Mutating a minibinder against a GntR family transcriptional regulator

The target was a DNA-binding GntR family transcriptional regulator from Alphaproteobacteria.

Target sequence: MAGDAIADLFVDRILEGLNAPGSRLTEREIASVAGCTHARAREALHHLEKAGAVRMFRHRGAVVLSAEDAPPQEIEAVWARLLSLLETLAGERLSASNSDLDARARFAAETAQLDRLGALAGDLKLTVLLKRLALHRAIVSVSA

Starting binder sequence: SGLVKIYIDVVKDYLEDFAPKADEKLSEKDAKEFFKLFDEFKKVDKEEEEDPENAKKYYKQMDELIMKILDVLNKM

All structures and binding effects here are computed predictions, not measurements, and may be mistaken.

The first trial combined L3I and L70M. Binder Leu3, in the N-terminal loop, lay against target Glu74, Ile75 and Val78, while binder Leu70, in helix 3, touched target Leu85. The pair was predicted to leave the stability of the complex about the same, so the starting sequence remained the working design. Ile3 touched target Ile75 and Leu133, and Met70 still met Leu85, which suggested an even trade of hydrophobic contacts.

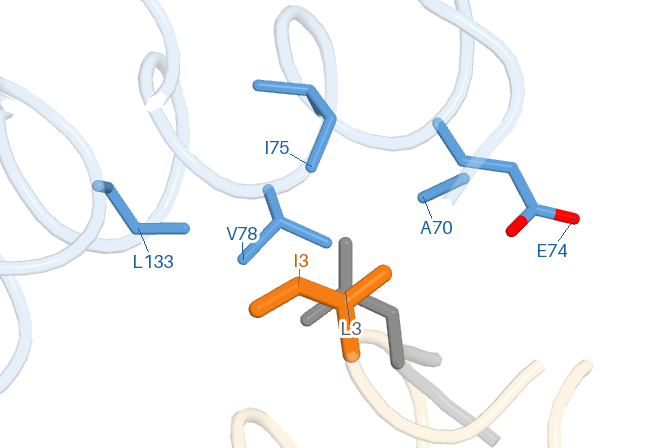
L3I, with the old side chain in gray, the new one in orange and target residues, including Glu74, Ile75, Val78 and Leu133, in blue. The close-ups each come from a single predicted structure, whose polar contacts are dashed; some don't hold up in repeat predictions, and the text doesn't count them.

Trial 2 made V10L and L73K. Binder Val10, in helix 1, rested on target Leu129, and binder Leu73, in helix 3, grazed target Leu85 and Thr88. These mutations were predicted to destabilize the complex and were dropped. The variant could not be placed reliably on the target, so there were no new contacts to explain the result or single out either mutation.

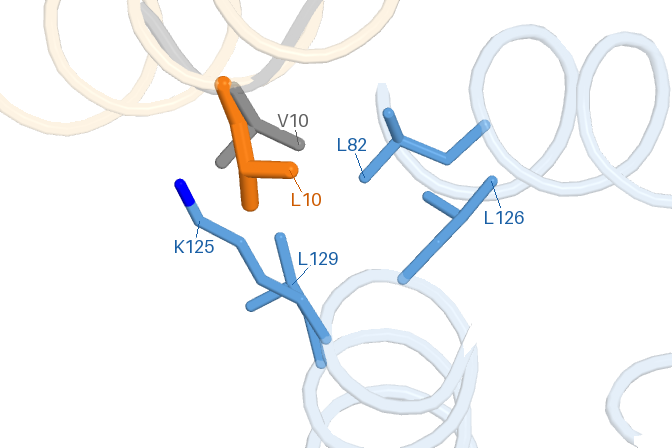
V10L, with the variant laid onto the earlier design's pose, near target Leu82, Lys125, Leu126 and Leu129.

Next came F35Y, in binder helix 2, where Phe35 had no lasting contact with the target. The prediction was essentially unchanged, and the mutation was not kept. Tyr35 did not engage the target either, so its added hydroxyl probably had little to offer. Elsewhere, binder Leu3 lost touch with target Val78 at no evident cost.

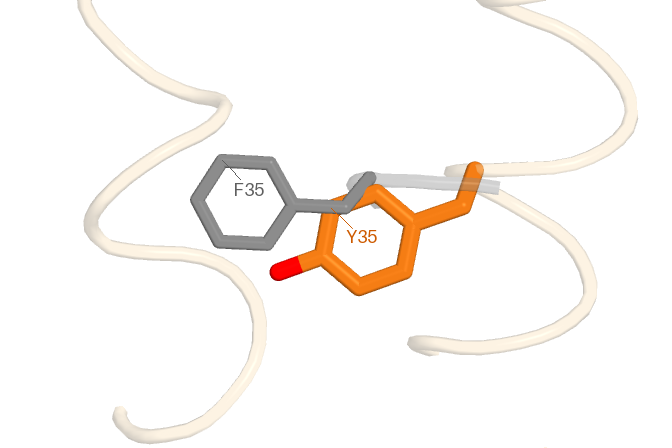
F35Y, with no target residue close enough to be drawn.

Trial 4 was L73M alone, replacing the binder leucine that only brushed target Leu85 and Thr88. It was predicted to stabilize the complex greatly, and this variant became the working design. Met73 settled against target Thr88. Methionine is longer and more flexible than leucine, so it likely reached a surface that the branched side chain could not cover well.

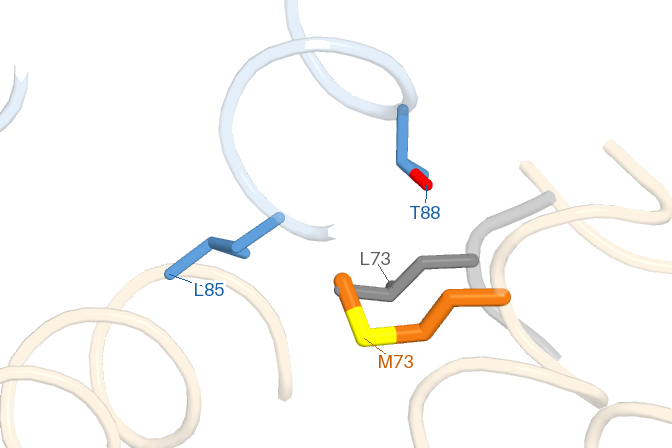
L73M beside target Leu85 and Thr88.

On that background, trial 5 made V10M. Binder Val10 was by then in only marginal contact with target Leu82, Lys125, Leu126 and Leu129. A large stabilization of the complex was predicted, and Met10 joined Met73 in the working design. The new side chain lay against target Leu129 and Arg132, and the binder shifted its pose. Binder Tyr7 gained contact with target Ile75 and Leu133 and a hydrogen bond to His136. In exchange, binder Ser1 lost its hydrogen bond to target Glu74, binder Val4 left that same residue, and binder Leu3 left target Ile75. The longer side chain probably filled space that valine had left open, though some of the benefit may have come from reseating Tyr7.

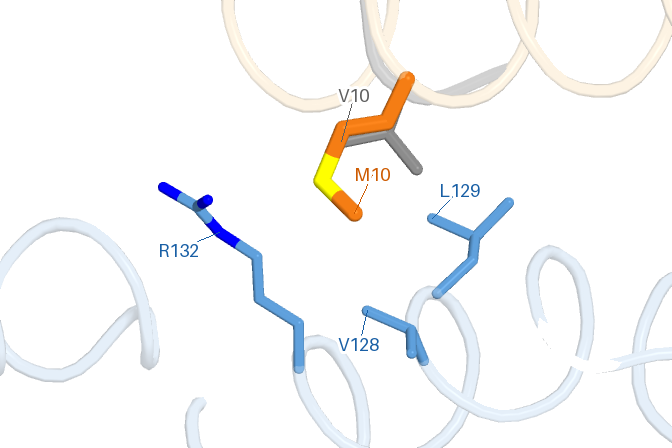
V10M, with the old binder laid onto the new pose, near target Val128, Leu129 and Arg132.

Trial 6 was D71Y, in helix 3. Binder Asp71 sat against target Arg81 and formed a salt bridge with it. The mutation was predicted to destabilize the complex severely, so aspartate stayed. Tyr71 found no persistent partner on the target. The simplest reading was that a bulky, neutral ring gave up the charge pairing and supplied nothing in return.

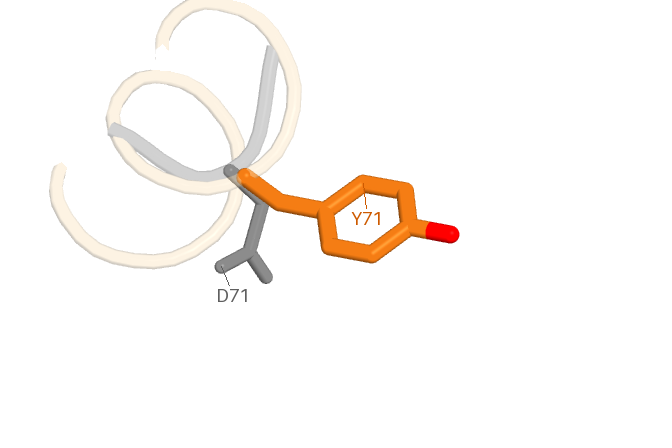
D71Y, with the old binder laid onto the new pose and no target residue close enough to be drawn.

In trial 7, M76Q changed the binder's C-terminal residue, which leaned on target Leu89. Glutamine was predicted to destabilize the complex and was not adopted. Gln76 held no regular contact with the target, and binder Tyr14 also lost its packing against target Asp123. Glutamine is close to methionine in size, so its polar amide was likely a poor match for the leucine surface.

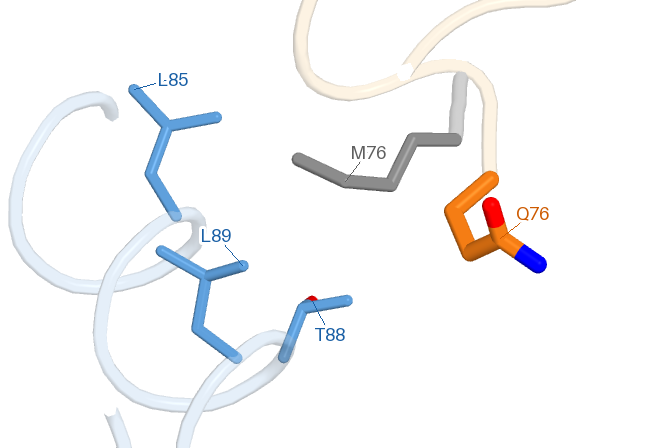
M76Q near target Leu85, Thr88 and Leu89.

Trial 8, N74Q, lengthened a helix 3 side chain by one methylene. Binder Asn74 hydrogen-bonded to target Ser84 and to the backbone of Arg81 and Leu85, and it also nestled against Leu85. The complex was predicted to be destabilized, and the working design kept asparagine. Gln74 retained only the backbone bond to target Arg81. Since the amide group was the same, the extra length probably carried it out of register with its other partners.

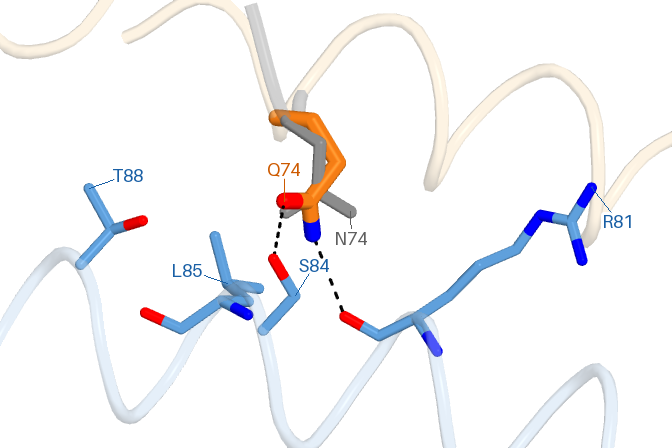
N74Q among target Arg81, Ser84, Leu85 and Thr88.

Trial 9 removed two negative charges with D13A and D71N. Binder Asp13, in helix 1, was only just in touch with target Lys125 at this stage, while Asp71 had its salt bridge to target Arg81. Together the mutations were predicted to destabilize the complex strongly, and both were discarded. Ala13 made no steady contact, and Asn71 still touched Arg81, with a hydrogen bond in place of the salt bridge. Binder Tyr14 picked up target Leu85, while binder Tyr7 lost its bond to target His136. As with D71Y, the result fitted a need for charge at position 71, but D13A could have shared the blame.

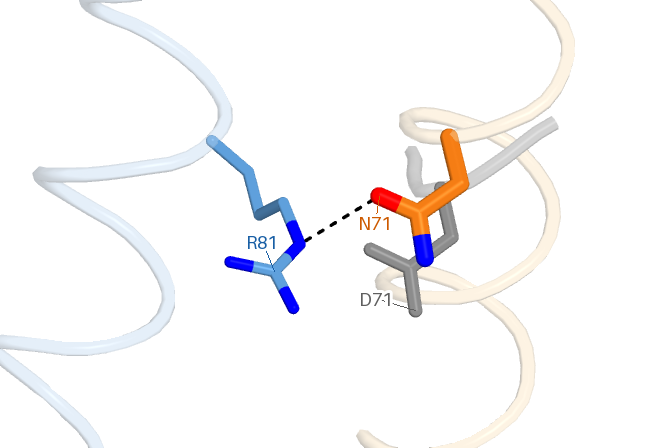
D71N next to target Arg81.

Trial 10 was K25Y, at a helix 1 position where the binder's lysine skimmed target Leu89. It was predicted to have little effect on stability and was not carried forward. Tyr25 did make fuller contact with Leu89, and binder Met76 gained target Thr88. The contacts did not explain why this extra packing brought no predicted benefit.

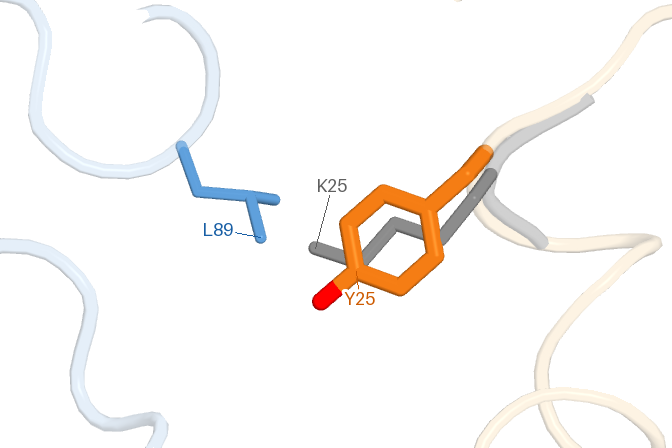
K25Y next to target Leu89.

Trial 11 paired M73A with M76R. In the working design's shifted pose, binder Met73 rested on target Leu85, and binder Met76 on target Leu89. The prediction was a large destabilization of the complex, so both methionines stayed. Ala73 scarcely reached Leu85, Arg76 lay against target Thr88 instead of Leu89, and binder Tyr14 gained contact with Leu85. Withdrawing methionine from both target leucines was the likely cause, although the cost could not be divided between the mutations.

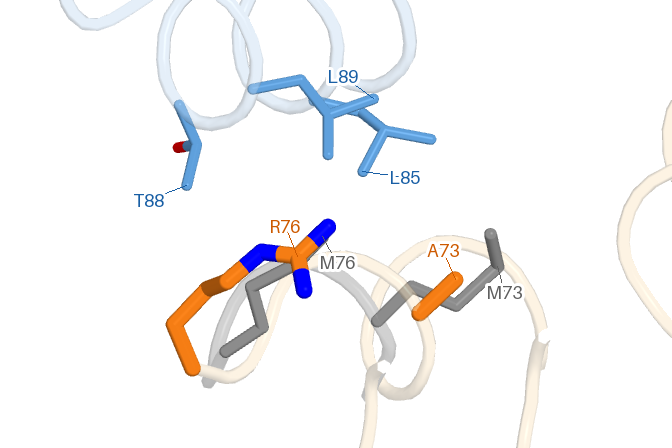
M76R and M73A near target Leu85, Thr88 and Leu89.

Trial 12 made M76K alone, again replacing the binder methionine that met target Leu89. Lysine was predicted to destabilize the complex and was set aside. Lys76 formed no lasting contact with the target. Glutamine, arginine and lysine had now all failed to hold Leu89, suggesting that a long side chain here also had to be nonpolar.

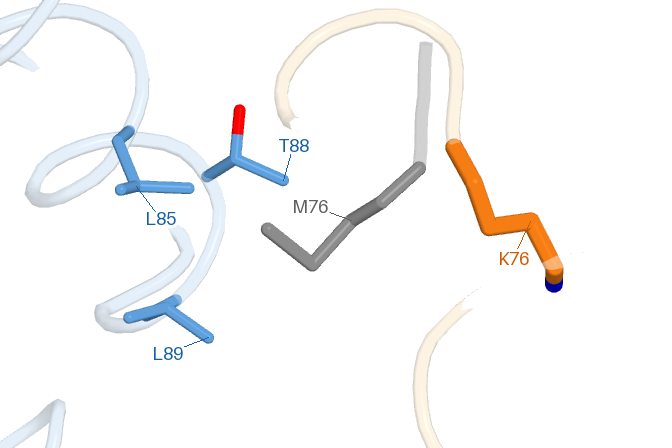
M76K near target Leu85, Thr88 and Leu89.

In trial 13, K57E and N74E put two glutamates into helix 3. Binder Lys57 had no regular target partner, whereas binder Asn74 had its hydrogen bonds to target Ser84 and the backbone of Arg81 and Leu85. This combination was predicted to destabilize the complex greatly and was rejected. Glu57 stayed out of contact. The binder's new Glu74 touched target Ser84 and Leu85 and kept the Ser84 hydrogen bond, but the backbone bonds were gone. Binder Asp71 also lost its packing against Arg81, while binder Tyr14 gained target Leu85 and Lys125. A carboxylate cannot donate hydrogen bonds to backbone carbonyls as an amide can, which offered a plausible explanation, though a contribution from K57E could not be excluded.

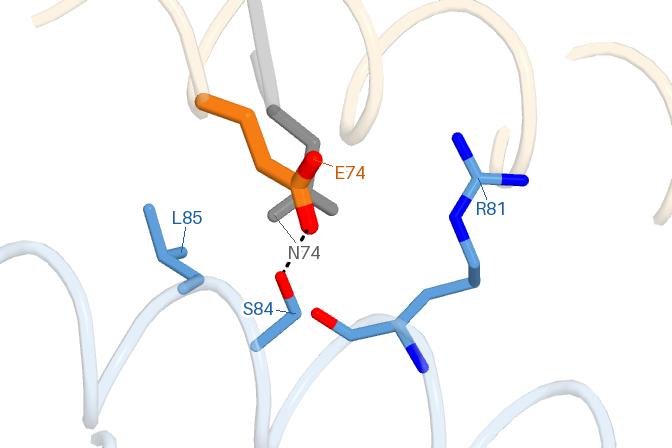
N74E among target Arg81, Ser84 and Leu85.

Trial 14 combined L3H and Y14K. Binder Leu3 had no steady contact at this point, and binder Tyr14, in helix 1, lay against target Asp123 and Leu126 with a hydrogen bond to the aspartate. The mutations were predicted to destabilize the complex, and neither was retained. His3 touched target Ile75, while Lys14 met target Leu85 and formed a salt bridge with Asp123. The pose also moved. Binder Ser1 and Val4 regained target Glu74 and binder Ile6 reached target Leu129, but binder Tyr7 lost target Ile75, Leu133 and its bond to His136. The new contacts apparently did not make up for those of the two tyrosines.

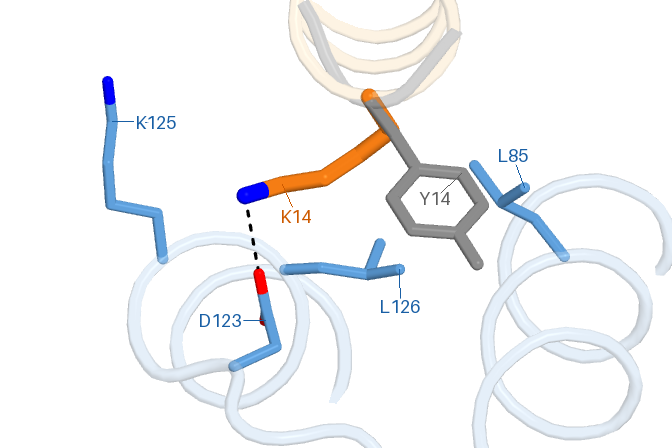
Y14K, with the old binder laid onto the new pose, near target Leu85, Asp123, Lys125 and Leu126.

Trial 15 made D63T and M67F in helix 3. Binder Asp63 sat against target Glu74, bringing like charges together, and binder Met67 covered target Ala77, Val78 and Arg81. The pair was predicted to be roughly neutral for the complex, leaving the working design as it was. Thr63 only grazed Glu74, and Phe67 kept the methionine's partners while adding Glu74. Relief of the repulsion might have been expected to help, so either both effects were small or they offset each other.

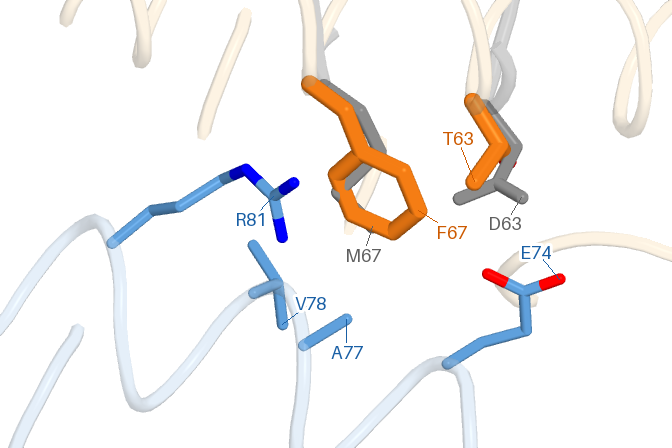
M67F and D63T near target Glu74, Ala77, Val78 and Arg81.

Trial 16 combined V4P and D63S. Binder Val4, in the N-terminal loop, touched target Ala70, and binder Asp63 still faced the like charge of target Glu74. These mutations were predicted to stabilize the complex, and both entered the working design. Pro4 kept the Ala70 contact, Ser63 had only slight contact with Glu74, and binder Leu3 regained target Ile75. Proline may have stiffened the loop in a useful shape, and serine may have eased the repulsion. Neither was tested alone, and removing the same charge had brought no net gain in trial 15, so the credit belonged to the pair.

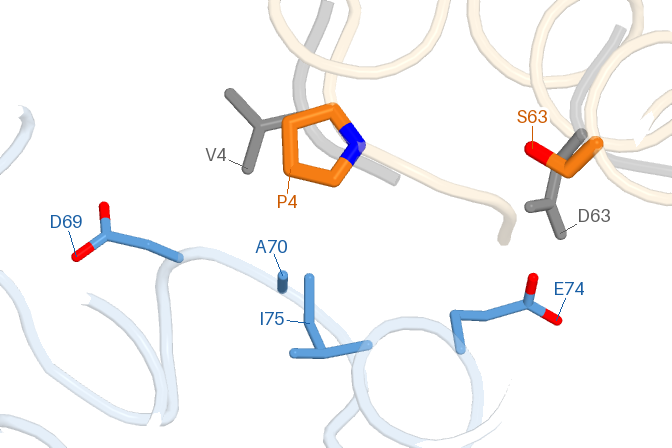
V4P and D63S near target Asp69, Ala70, Glu74 and Ile75.

The best design of the series therefore carried V4P, V10M, D63S and L73M. It was predicted to form a far more stable complex than the starting binder, and its interface was modelled with confidence.

Final binder sequence: SGLPKIYIDMVKDYLEDFAPKADEKLSEKDAKEFFKLFDEFKKVDKEEEEDPENAKKYYKQMSELIMKILDVMNKM

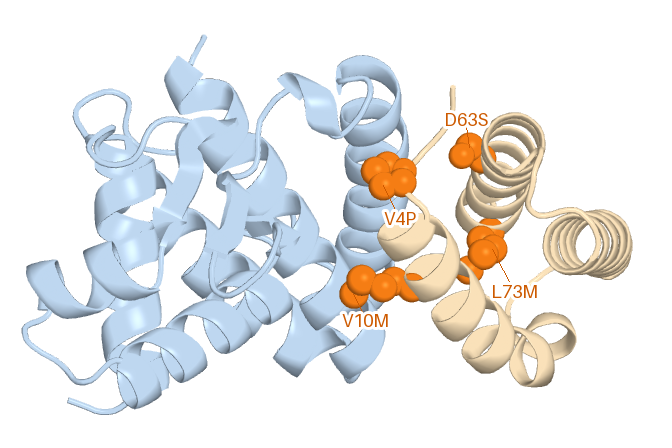
The whole final complex, with the target in pale blue, the binder in pale orange and the side chains that differ from the start as orange spheres.

Overall, the predictions favored long, flexible, nonpolar side chains against this target's leucines: binder Met10 on Leu129 and nearby Arg132, Met73 on Leu85, and Met76 on Leu89. Along helix 1, the favored pose also had binder Tyr7 against target Ile75, Arg132 and Leu133 and hydrogen-bonded to His136, Tyr14 on target Asp123 and Leu126, and Asp13 and Asp17 beside target Lys125. Along helix 3, the predictions preferred a negative charge at binder position 71 for target Arg81, and the short amide of binder Asn74 for target Ser84 and the neighboring backbone, with binder Met67 and Leu70 adding nonpolar contact around Arg81. Proline at position 4 and a small neutral residue at 63 were favored as a pair.

The changes to avoid, by the same predictions, were a polar or charged residue at binder position 76, loss of the aspartate at 71, and a longer side chain at 74. Alanine or lysine at 73 and lysine at 14 also looked unfavorable, though each was seen only alongside another mutation.